The target is a DNA-binding protein from Kocuria, and the sequence used here may be just one domain of it. The site has a helical face, where the acidic Glu20, Glu24 and Glu28 lie near Arg27, Glu55 and Arg56. It also takes in loops at both ends of the chain, which offer nonpolar residues such as Val5, Phe7, Pro10 and Leu95.

Target sequence: MGDVVKFPAPEASSDLLWRESVGETLREERLDRGERIADVASRAGVAPQYLSEIERGRKDPSSEIFSAVAGALDLTVGEVARRAASNVDRGSLCLAA

The binder is a nanobody, numbered sequentially along its chain and not by an antibody scheme.

Starting sequence: EVQLVESGGGLVQPGGSLRLSCAASGFTSYFYIDSWVRQAPGKGLEWVSYISSDGDYINYADSVKGRFTISRDNSKNTLYLQMNSLRAEDTASYYCARQRVFKPEEVVWGQGTLVTVSS

Structure prediction before any mutation:
Amino acid sequence: MGDVVKFPAPEASSDLLWRESVGETLREERLDRGERIADVASRAGVAPQYLSEIERGRKDPSSEIFSAVAGALDLTVGEVARRAASNVDRGSLCLAA
Amino acid sequence: EVQLVESGGGLVQPGGSLRLSCAASGFTSYFYIDSWVRQAPGKGLEWVSYISSDGDYINYADSVKGRFTISRDNSKNTLYLQMNSLRAEDTASYYCARQRVFKPEEVVWGQGTLVTVSS
Repeated sequence: MGDVVKFPAPEASSDLLWRESVGETLREERLDRGERIADVASRAGVAPQYLSEIERGRKDPSSEIFSAVAGALDLTVGEVARRAASNVDRGSLCLAA
Repeated sequence: EVQLVESGGGLVQPGGSLRLSCAASGFTSYFYIDSWVRQAPGKGLEWVSYISSDGDYINYADSVKGRFTISRDNSKNTLYLQMNSLRAEDTASYYCARQRVFKPEEVVWGQGTLVTVSS
């Protein structure tokens, strides 16, 4: 399909979007590396369930935890932050086929 | 590989009800918006409803508000559209679509399921 479908944009707070974008960024990197939650969590020194909640946008990690998780994925804090900010800046689009 | 598969379409009388299903597989993102979009014969696409992945954001087109209910069952990776008080003008092919919140240009469409409302 090549049509554009317009609809009312969802409304979400910027704080929620940030937390979710960070979670998406970390999860994408972990999956790109083919790694399990348990393995990344072990390297980061966190419980697997806690990392899972971070990836789902349900937990707001401390700066120390954020740094440890990024490091376990061979990313700097700055790189994670830049990717997460880029995601939030895109905004919602109309559905396009 | 990602896939959306609609089912539940068919022939129904005016005033009747029908429930559409959309089974999702292969998706890895937790942050997405699912929509129902319909196309009546010879017409363009019309957005019907959306629901966010966590269920917190739901909306409907004015033409279906109060008659249709969108829902999801995350344990089954399935999106639903309950259609009540159906009218002839609801006759269309119904498509589900998934749009990632953080990569909105990457939309996945189902194949569609036909709903015919006729006496």

Every structure and outcome here is a computer prediction, and none has been measured. At the start, the binder's CDR1 and CDR3 loops meet the helical face, CDR2 lies along the target's N-terminal loop, and framework residues touch both tails. Each candidate is made from the running best and compared with it.

The first candidate changes phenylalanine 102 to tryptophan in CDR3, and it scores far below the starting design. The binder's Phe102 rests against the target's Leu17, Glu20, Ser21, Glu24 and Asn87, while its backbone hydrogen-bonds to Arg90. With tryptophan, the model cannot place the binder reliably. Since this is the only mutation, a reasonable inference is that the larger double ring does not fit where the phenyl ring sits.

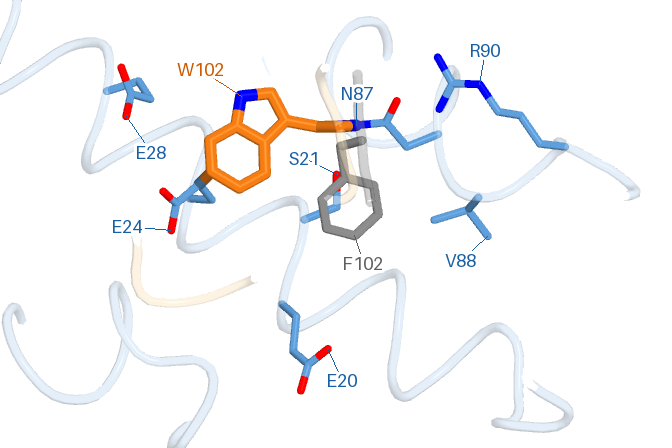
Phenylalanine 102 to tryptophan near the target's Glu20, Ser21, Glu24 and Asn87, with the old side chain gray, the new one orange and target residues blue. Dashes in these pictures mark polar contacts in a single prediction; only those that persist from model to model count as bonds in the text.

Next come phenylalanine 31 to histidine in CDR1, with glutamine 99 to proline and arginine 100 to glycine in CDR3. The result is a large predicted loss. Before the change, Phe31 lies against the target's Glu20, Glu24 and Arg56, Gln99 touches Leu95, and Arg100 forms salt bridges with Glu24 and Glu28. No dependable complex emerges afterward. A more polar ring, a lost charge or a reshaped CDR3 backbone could each contribute.

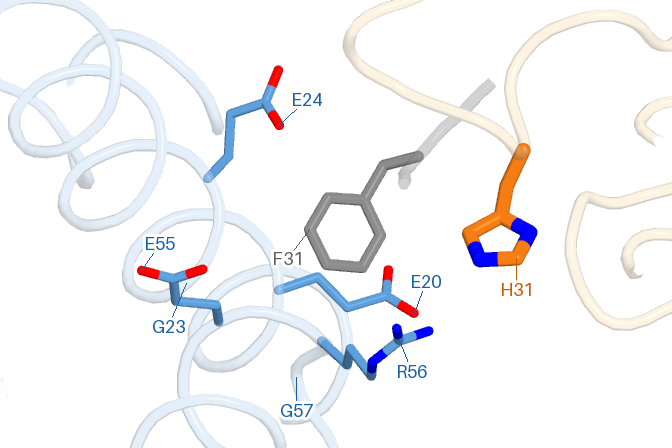
Phenylalanine 31 to histidine, overlaid on the earlier pose near the target's Glu20, Glu24 and Arg56.

Pairing tyrosine 30 to glutamine in CDR1 with glutamine 99 to glycine is predicted to impair binding severely. The binder's Tyr30 nestles among the target's Arg27, Glu55 and Arg56 and hydrogen-bonds to both arginines. Glutamine can form hydrogen bonds but has no ring, and glycine removes the side chain that met Leu95. The variant's position is uncertain, and the two effects cannot be separated.

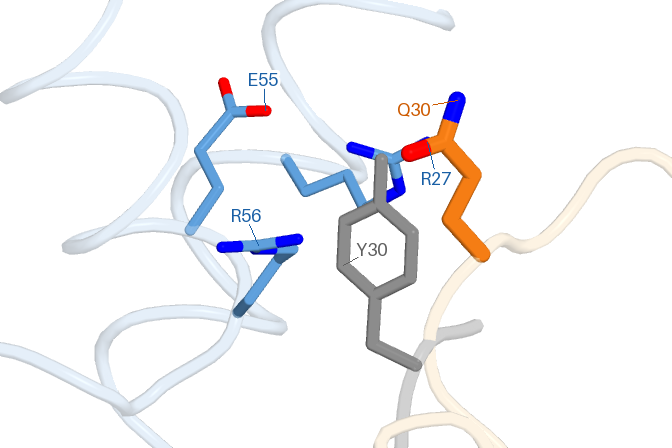
Tyrosine 30 to glutamine beside the target's Arg27, Glu55 and Arg56.

A candidate carrying only tyrosine 30 to threonine ranks far worse, again without a trustworthy pose. Threonine keeps a hydroxyl but holds it close to the backbone, and it offers no flat face for the target's Arg27 and Arg56 to lie against. This single mutation suggests that tyrosine's reach and aromatic surface matter, and that a hydroxyl alone is not enough.

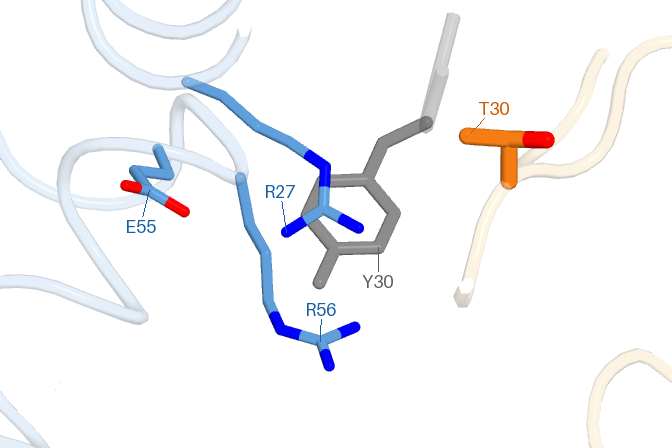
Tyrosine 30 to threonine, superposed on the earlier pose with the target's Arg27, Glu55 and Arg56.

Serine 35 to asparagine in CDR1, together with tyrosine 50 to leucine in CDR2, is predicted to weaken binding greatly. The binder's Ser35 only grazes the target's Leu95, whereas Tyr50 sits against Phe7 and Pro10. Aromatic rings pair well with proline, so leucine may be a poor substitute, and asparagine puts a polar amide in oily surroundings. With no settled placement for the variant, both remain conjectures.

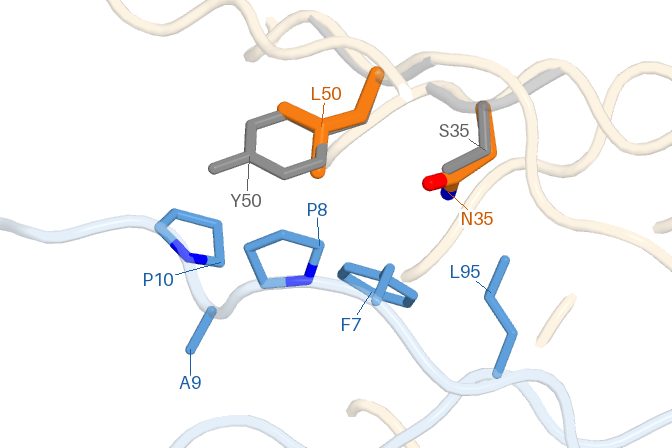
Tyrosine 50 to leucine and serine 35 to asparagine, laid over the earlier pose near the target's Phe7, Pro10 and Leu95.

Another candidate combines tyrosine 50 to arginine with asparagine 59 to glutamine, both in CDR2, and scores well below the running best. Asn59 has just a glancing contact with the target's Pro8. Trading the ring that covers Phe7 and Pro10 for a flexible, charged chain seems the more disruptive change, although the model offers no reliable structure to check.

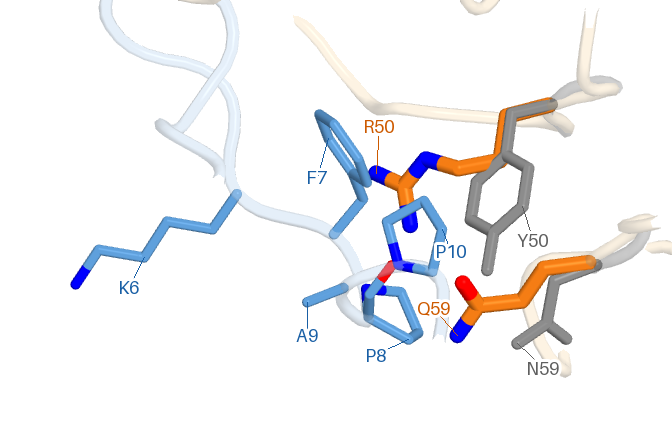
Tyrosine 50 to arginine and asparagine 59 to glutamine, placed on the earlier pose along the target's Phe7, Pro8 and Pro10.

Serine 29 to arginine and tyrosine 30 to arginine in CDR1, plus asparagine 59 to leucine, bring a steep predicted loss. They replace the serine that hydrogen-bonds to the target's Glu24, the tyrosine held between Arg27 and Arg56, and the asparagine near Pro8. The docking becomes uncertain. Repulsion is plausible, because this part of the helical face already carries positive charges.

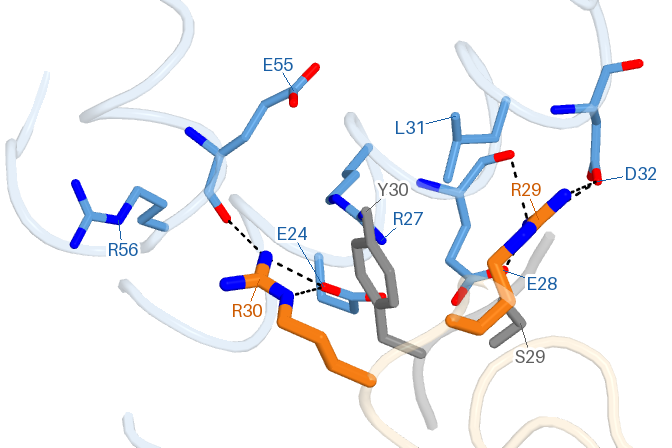
Tyrosine 30 to arginine and serine 29 to arginine near the target's Glu24, Arg27, Glu55 and Arg56.

Serine 35 to valine, on its own, is predicted to improve binding. Where serine only brushed the target's Leu95, valine presses against both Leu95 and Phe7. A small hydrophobic side chain probably fills space between the target's two tails. Elsewhere, the binder's Tyr57 gains contact with Leu16 and loses its hydrogen bond to the Glu11 backbone, and Thr28 leaves Leu31. This candidate becomes the running best, so Val35 is carried forward.

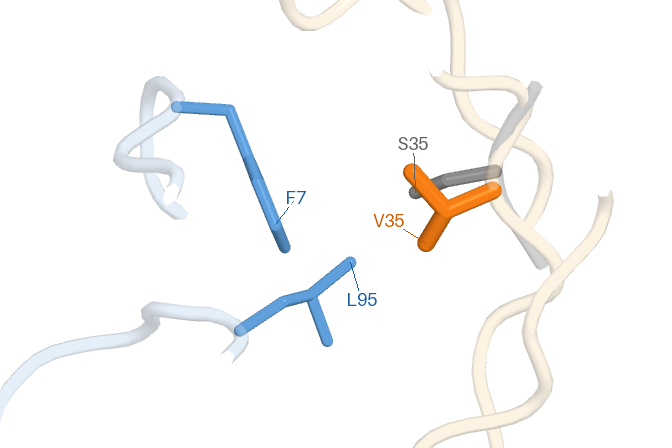
Serine 35 to valine with the target's Phe7 and Leu95.

The following candidate makes serine 29 to alanine, phenylalanine 31 to aspartate and, in CDR2, tyrosine 57 to serine. It ranks much worse. In the running best, the binder's Ser29 bonds to Arg27 through its backbone, which alanine could also do. Aspartate, however, replaces the ring beside the target's Glu20 and Glu24 with a like charge, and serine is probably too small to cover Pro10, Ala12 and Leu16 as Tyr57 does. No clear binding mode is found, so the blame stays unassigned.

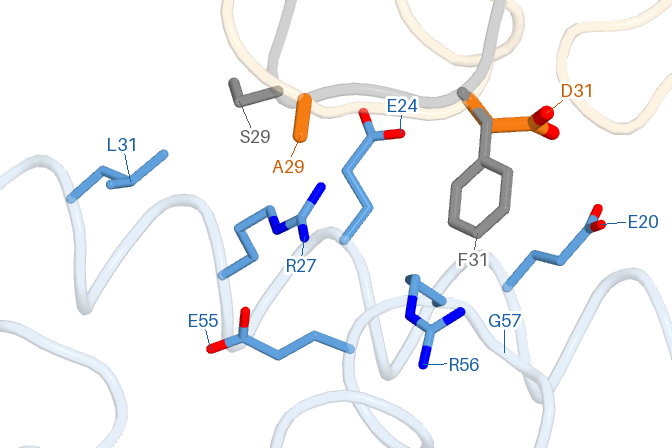
Phenylalanine 31 to aspartate and serine 29 to alanine, mapped onto the earlier pose near the target's Glu20, Glu24, Arg27 and Arg56.

Serine 52 to arginine and tyrosine 57 to isoleucine, both in CDR2, give a predicted gain. Ser52 has no consistent partner, but arginine reaches the target's Glu20 and forms a salt bridge. That may also offset the binder's Asp54, which sits unfavorably close to the same glutamate. Isoleucine keeps the contacts with Pro10 and Ala12 while giving up Leu16. The new salt bridge is an appealing explanation, though neither mutation is tested alone. Both join the running best.

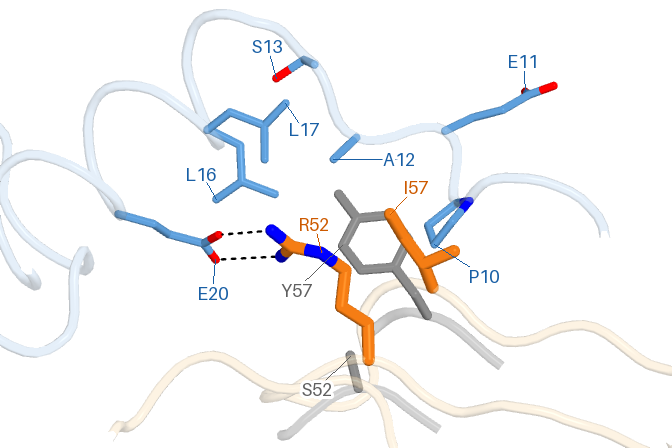
Tyrosine 57 to isoleucine and serine 52 to arginine near the target's Pro10, Ala12, Leu16 and Glu20.

With phenylalanine 31 to tyrosine, isoleucine 57 to threonine and, in CDR3, lysine 103 to arginine, the next candidate scores far below the running best. Tyr31 keeps the ring's contacts and adds hydrogen bonds to the target backbone at Glu55, Arg56 and Gly57. Thr57 holds Pro10 but loses Ala12. Arg103 turns lysine's faint contacts into a salt bridge with Glu28, yet also approaches the positive Arg90. Lost packing and repulsion may contribute, but the contacts do not readily explain so large a drop. Extra hydrogen bonds are no guarantee of a better design.

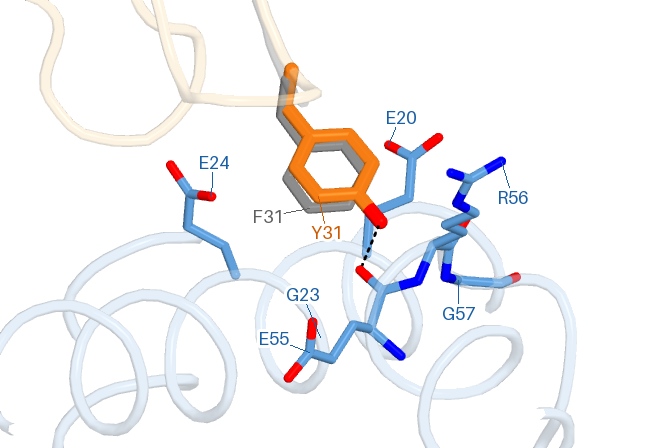
Phenylalanine 31 to tyrosine among the target's Glu20, Glu24, Glu55, Arg56 and Gly57.

Tyrosine 30 to asparagine with arginine 52 to isoleucine is predicted to weaken binding sharply. Asn30 still touches the target's Arg27 and bonds to the Glu55 backbone, but it loses Arg56 and the hydrogen bond to Arg27. Ile52 meets Pro10 in place of the Glu20 salt bridge. Around them, the binder's Ile33 shifts from Pro10 to Phe7, Phe102 loses Val88, and Asp54 no longer crowds Glu20. The new contacts apparently cannot make up for those surrendered.

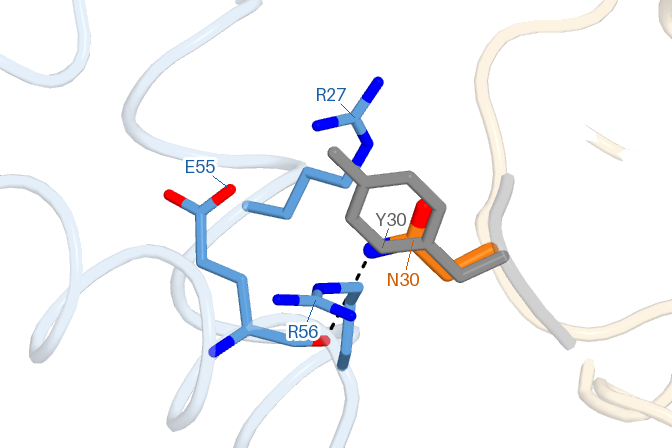
Tyrosine 30 to asparagine next to the target's Arg27, Glu55 and Arg56.

A candidate with phenylalanine 27 to leucine and threonine 28 to arginine in CDR1, plus arginine 100 to tryptophan, ranks better. The binder's Leu27 just brushes the target's Arg27, where phenylalanine had no lasting contact, and Arg28 keeps the backbone hydrogen bond that threonine made to that residue. Trp100 gives up the salt bridges to Glu24 and Glu28 and finds no stable partner. Tyr30 also loses its hydrogen bond to Arg27, and Phe102 its contact with Val88. These contacts do not explain the gain, but they show that the Arg100 salt bridges are dispensable in this combination. All three mutations are kept.

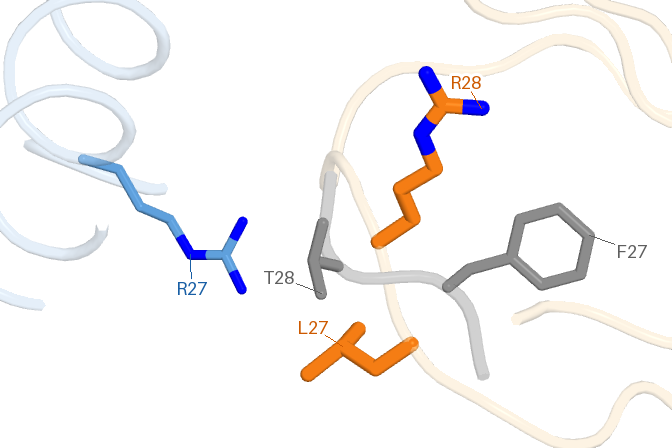
Threonine 28 to arginine and phenylalanine 27 to leucine beside the target's Arg27.

Arginine 28 to threonine, phenylalanine 31 to histidine and valine 35 to serine together produce a large predicted loss. The reversal at position 28 need not affect a backbone bond, but the one at 35 removes the valine that meets the target's Phe7 and Leu95. Histidine replaces a ring that now contacts Gly57 as well as Glu20, Glu24 and Arg56. The model cannot settle on a pose, just as with the earlier His31 candidate, although neither isolates that mutation.

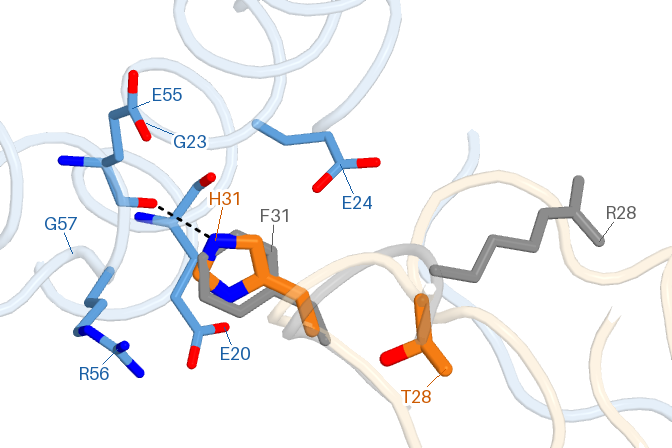
Phenylalanine 31 to histidine and arginine 28 to threonine, with the target's Glu20, Glu24, Arg56 and Gly57.

Tyrosine 30 to arginine, isoleucine 33 to tyrosine in CDR1 and tyrosine 50 to arginine are predicted to impair binding heavily. Arg30 lies against the target's Arg27 and Arg56, bringing like charges together. Arg50 touches Pro8 and bonds to the backbone there and at Ala9, but abandons Phe7 and Pro10. Tyr33 only skims Pro10 and Glu11, and the binder's Ile57 loses Pro10 too. Repulsion and the uncovering of that proline probably both count.

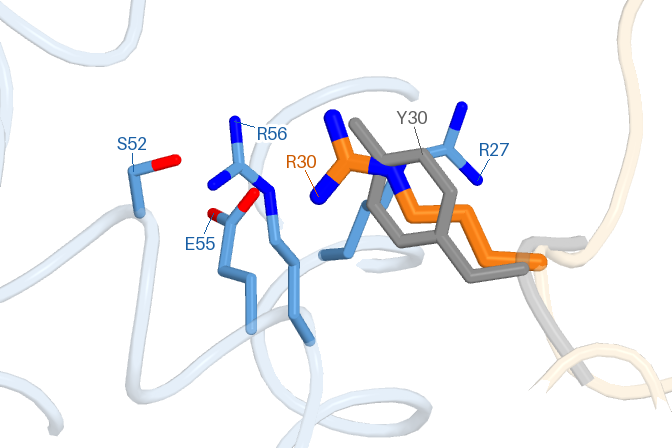
Tyrosine 30 to arginine near the target's Arg27, Glu55 and Arg56.

Tyrosine 50 to methionine with phenylalanine 102 to leucine ranks far worse. Met50 still contacts the target's Phe7 and Pro10 but cannot supply the tyrosine's hydrogen bond to the Pro8 backbone. Leu102 retains Ser21, Glu24 and Asn87, while losing Glu20 and the backbone bond to Arg90. Being hydrophobic appears insufficient at one or both positions, and the earlier tryptophan result also points to a need for the right shape at 102.

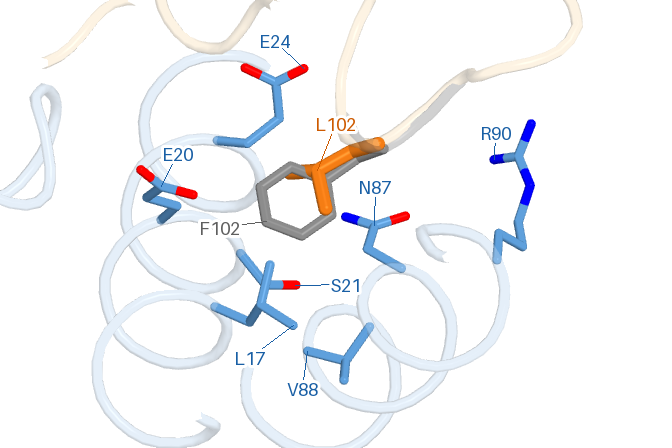
Phenylalanine 102 to leucine among the target's Glu20, Ser21, Glu24, Asn87 and Arg90.

The best design overall is the candidate that introduced Leu27, Arg28 and Trp100 on top of Val35, Arg52 and Ile57. It ranks far better than the start, and its interface is predicted with confidence.

Final sequence: EVQLVESGGGLVQPGGSLRLSCAASGLRSYFYIDVWVRQAPGKGLEWVSYIRSDGDIINYADSVKGRFTISRDNSKNTLYLQMNSLRAEDTASYYCARQWVFKPEEVVWGQGTLVTVSS

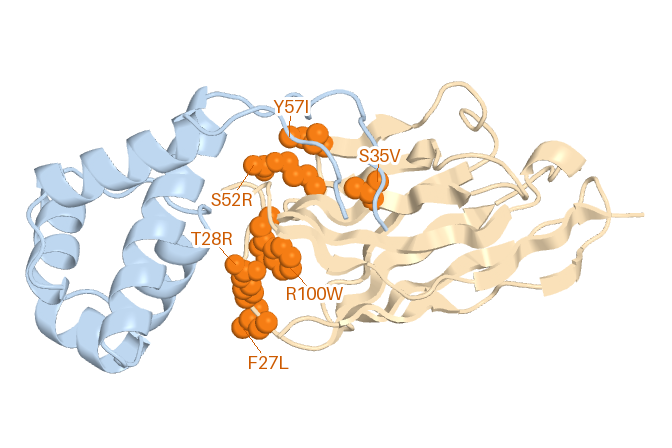
The whole final complex, with the target pale blue, the binder pale orange and side chains that differ from the start as orange spheres.

On the helical face, the predictions favor a binder with Tyr30 against the target's Arg27, Glu55 and Arg56, and Phe102 against Glu20, Ser21, Glu24 and Asn87. Single mutations support both choices. They also favor Phe31 beside Glu20 and Glu24 and Tyr50 over Phe7 and Pro10, though these are only ever changed alongside other positions.

Along the target's tails, the predictions favor nonpolar cover. Val35, meeting Phe7 and Leu95, is the one gain traced to a single mutation. The binder's Ile33 and Ile57 cover Pro10, and its unchanged Val37, Leu45, Trp47, Val107 and Trp109 line the tails. Positive charge seems to suit particular spots, with Arg52 facing Glu20 and Lys103 facing Glu28 in the final model.

The changes to avoid, on these predictions, are short polar residues or arginine at binder position 30, a bulkier ring at 102, an acid at 31, small polar residues at 57, and trading away the ring at 50, even for new hydrogen bonds.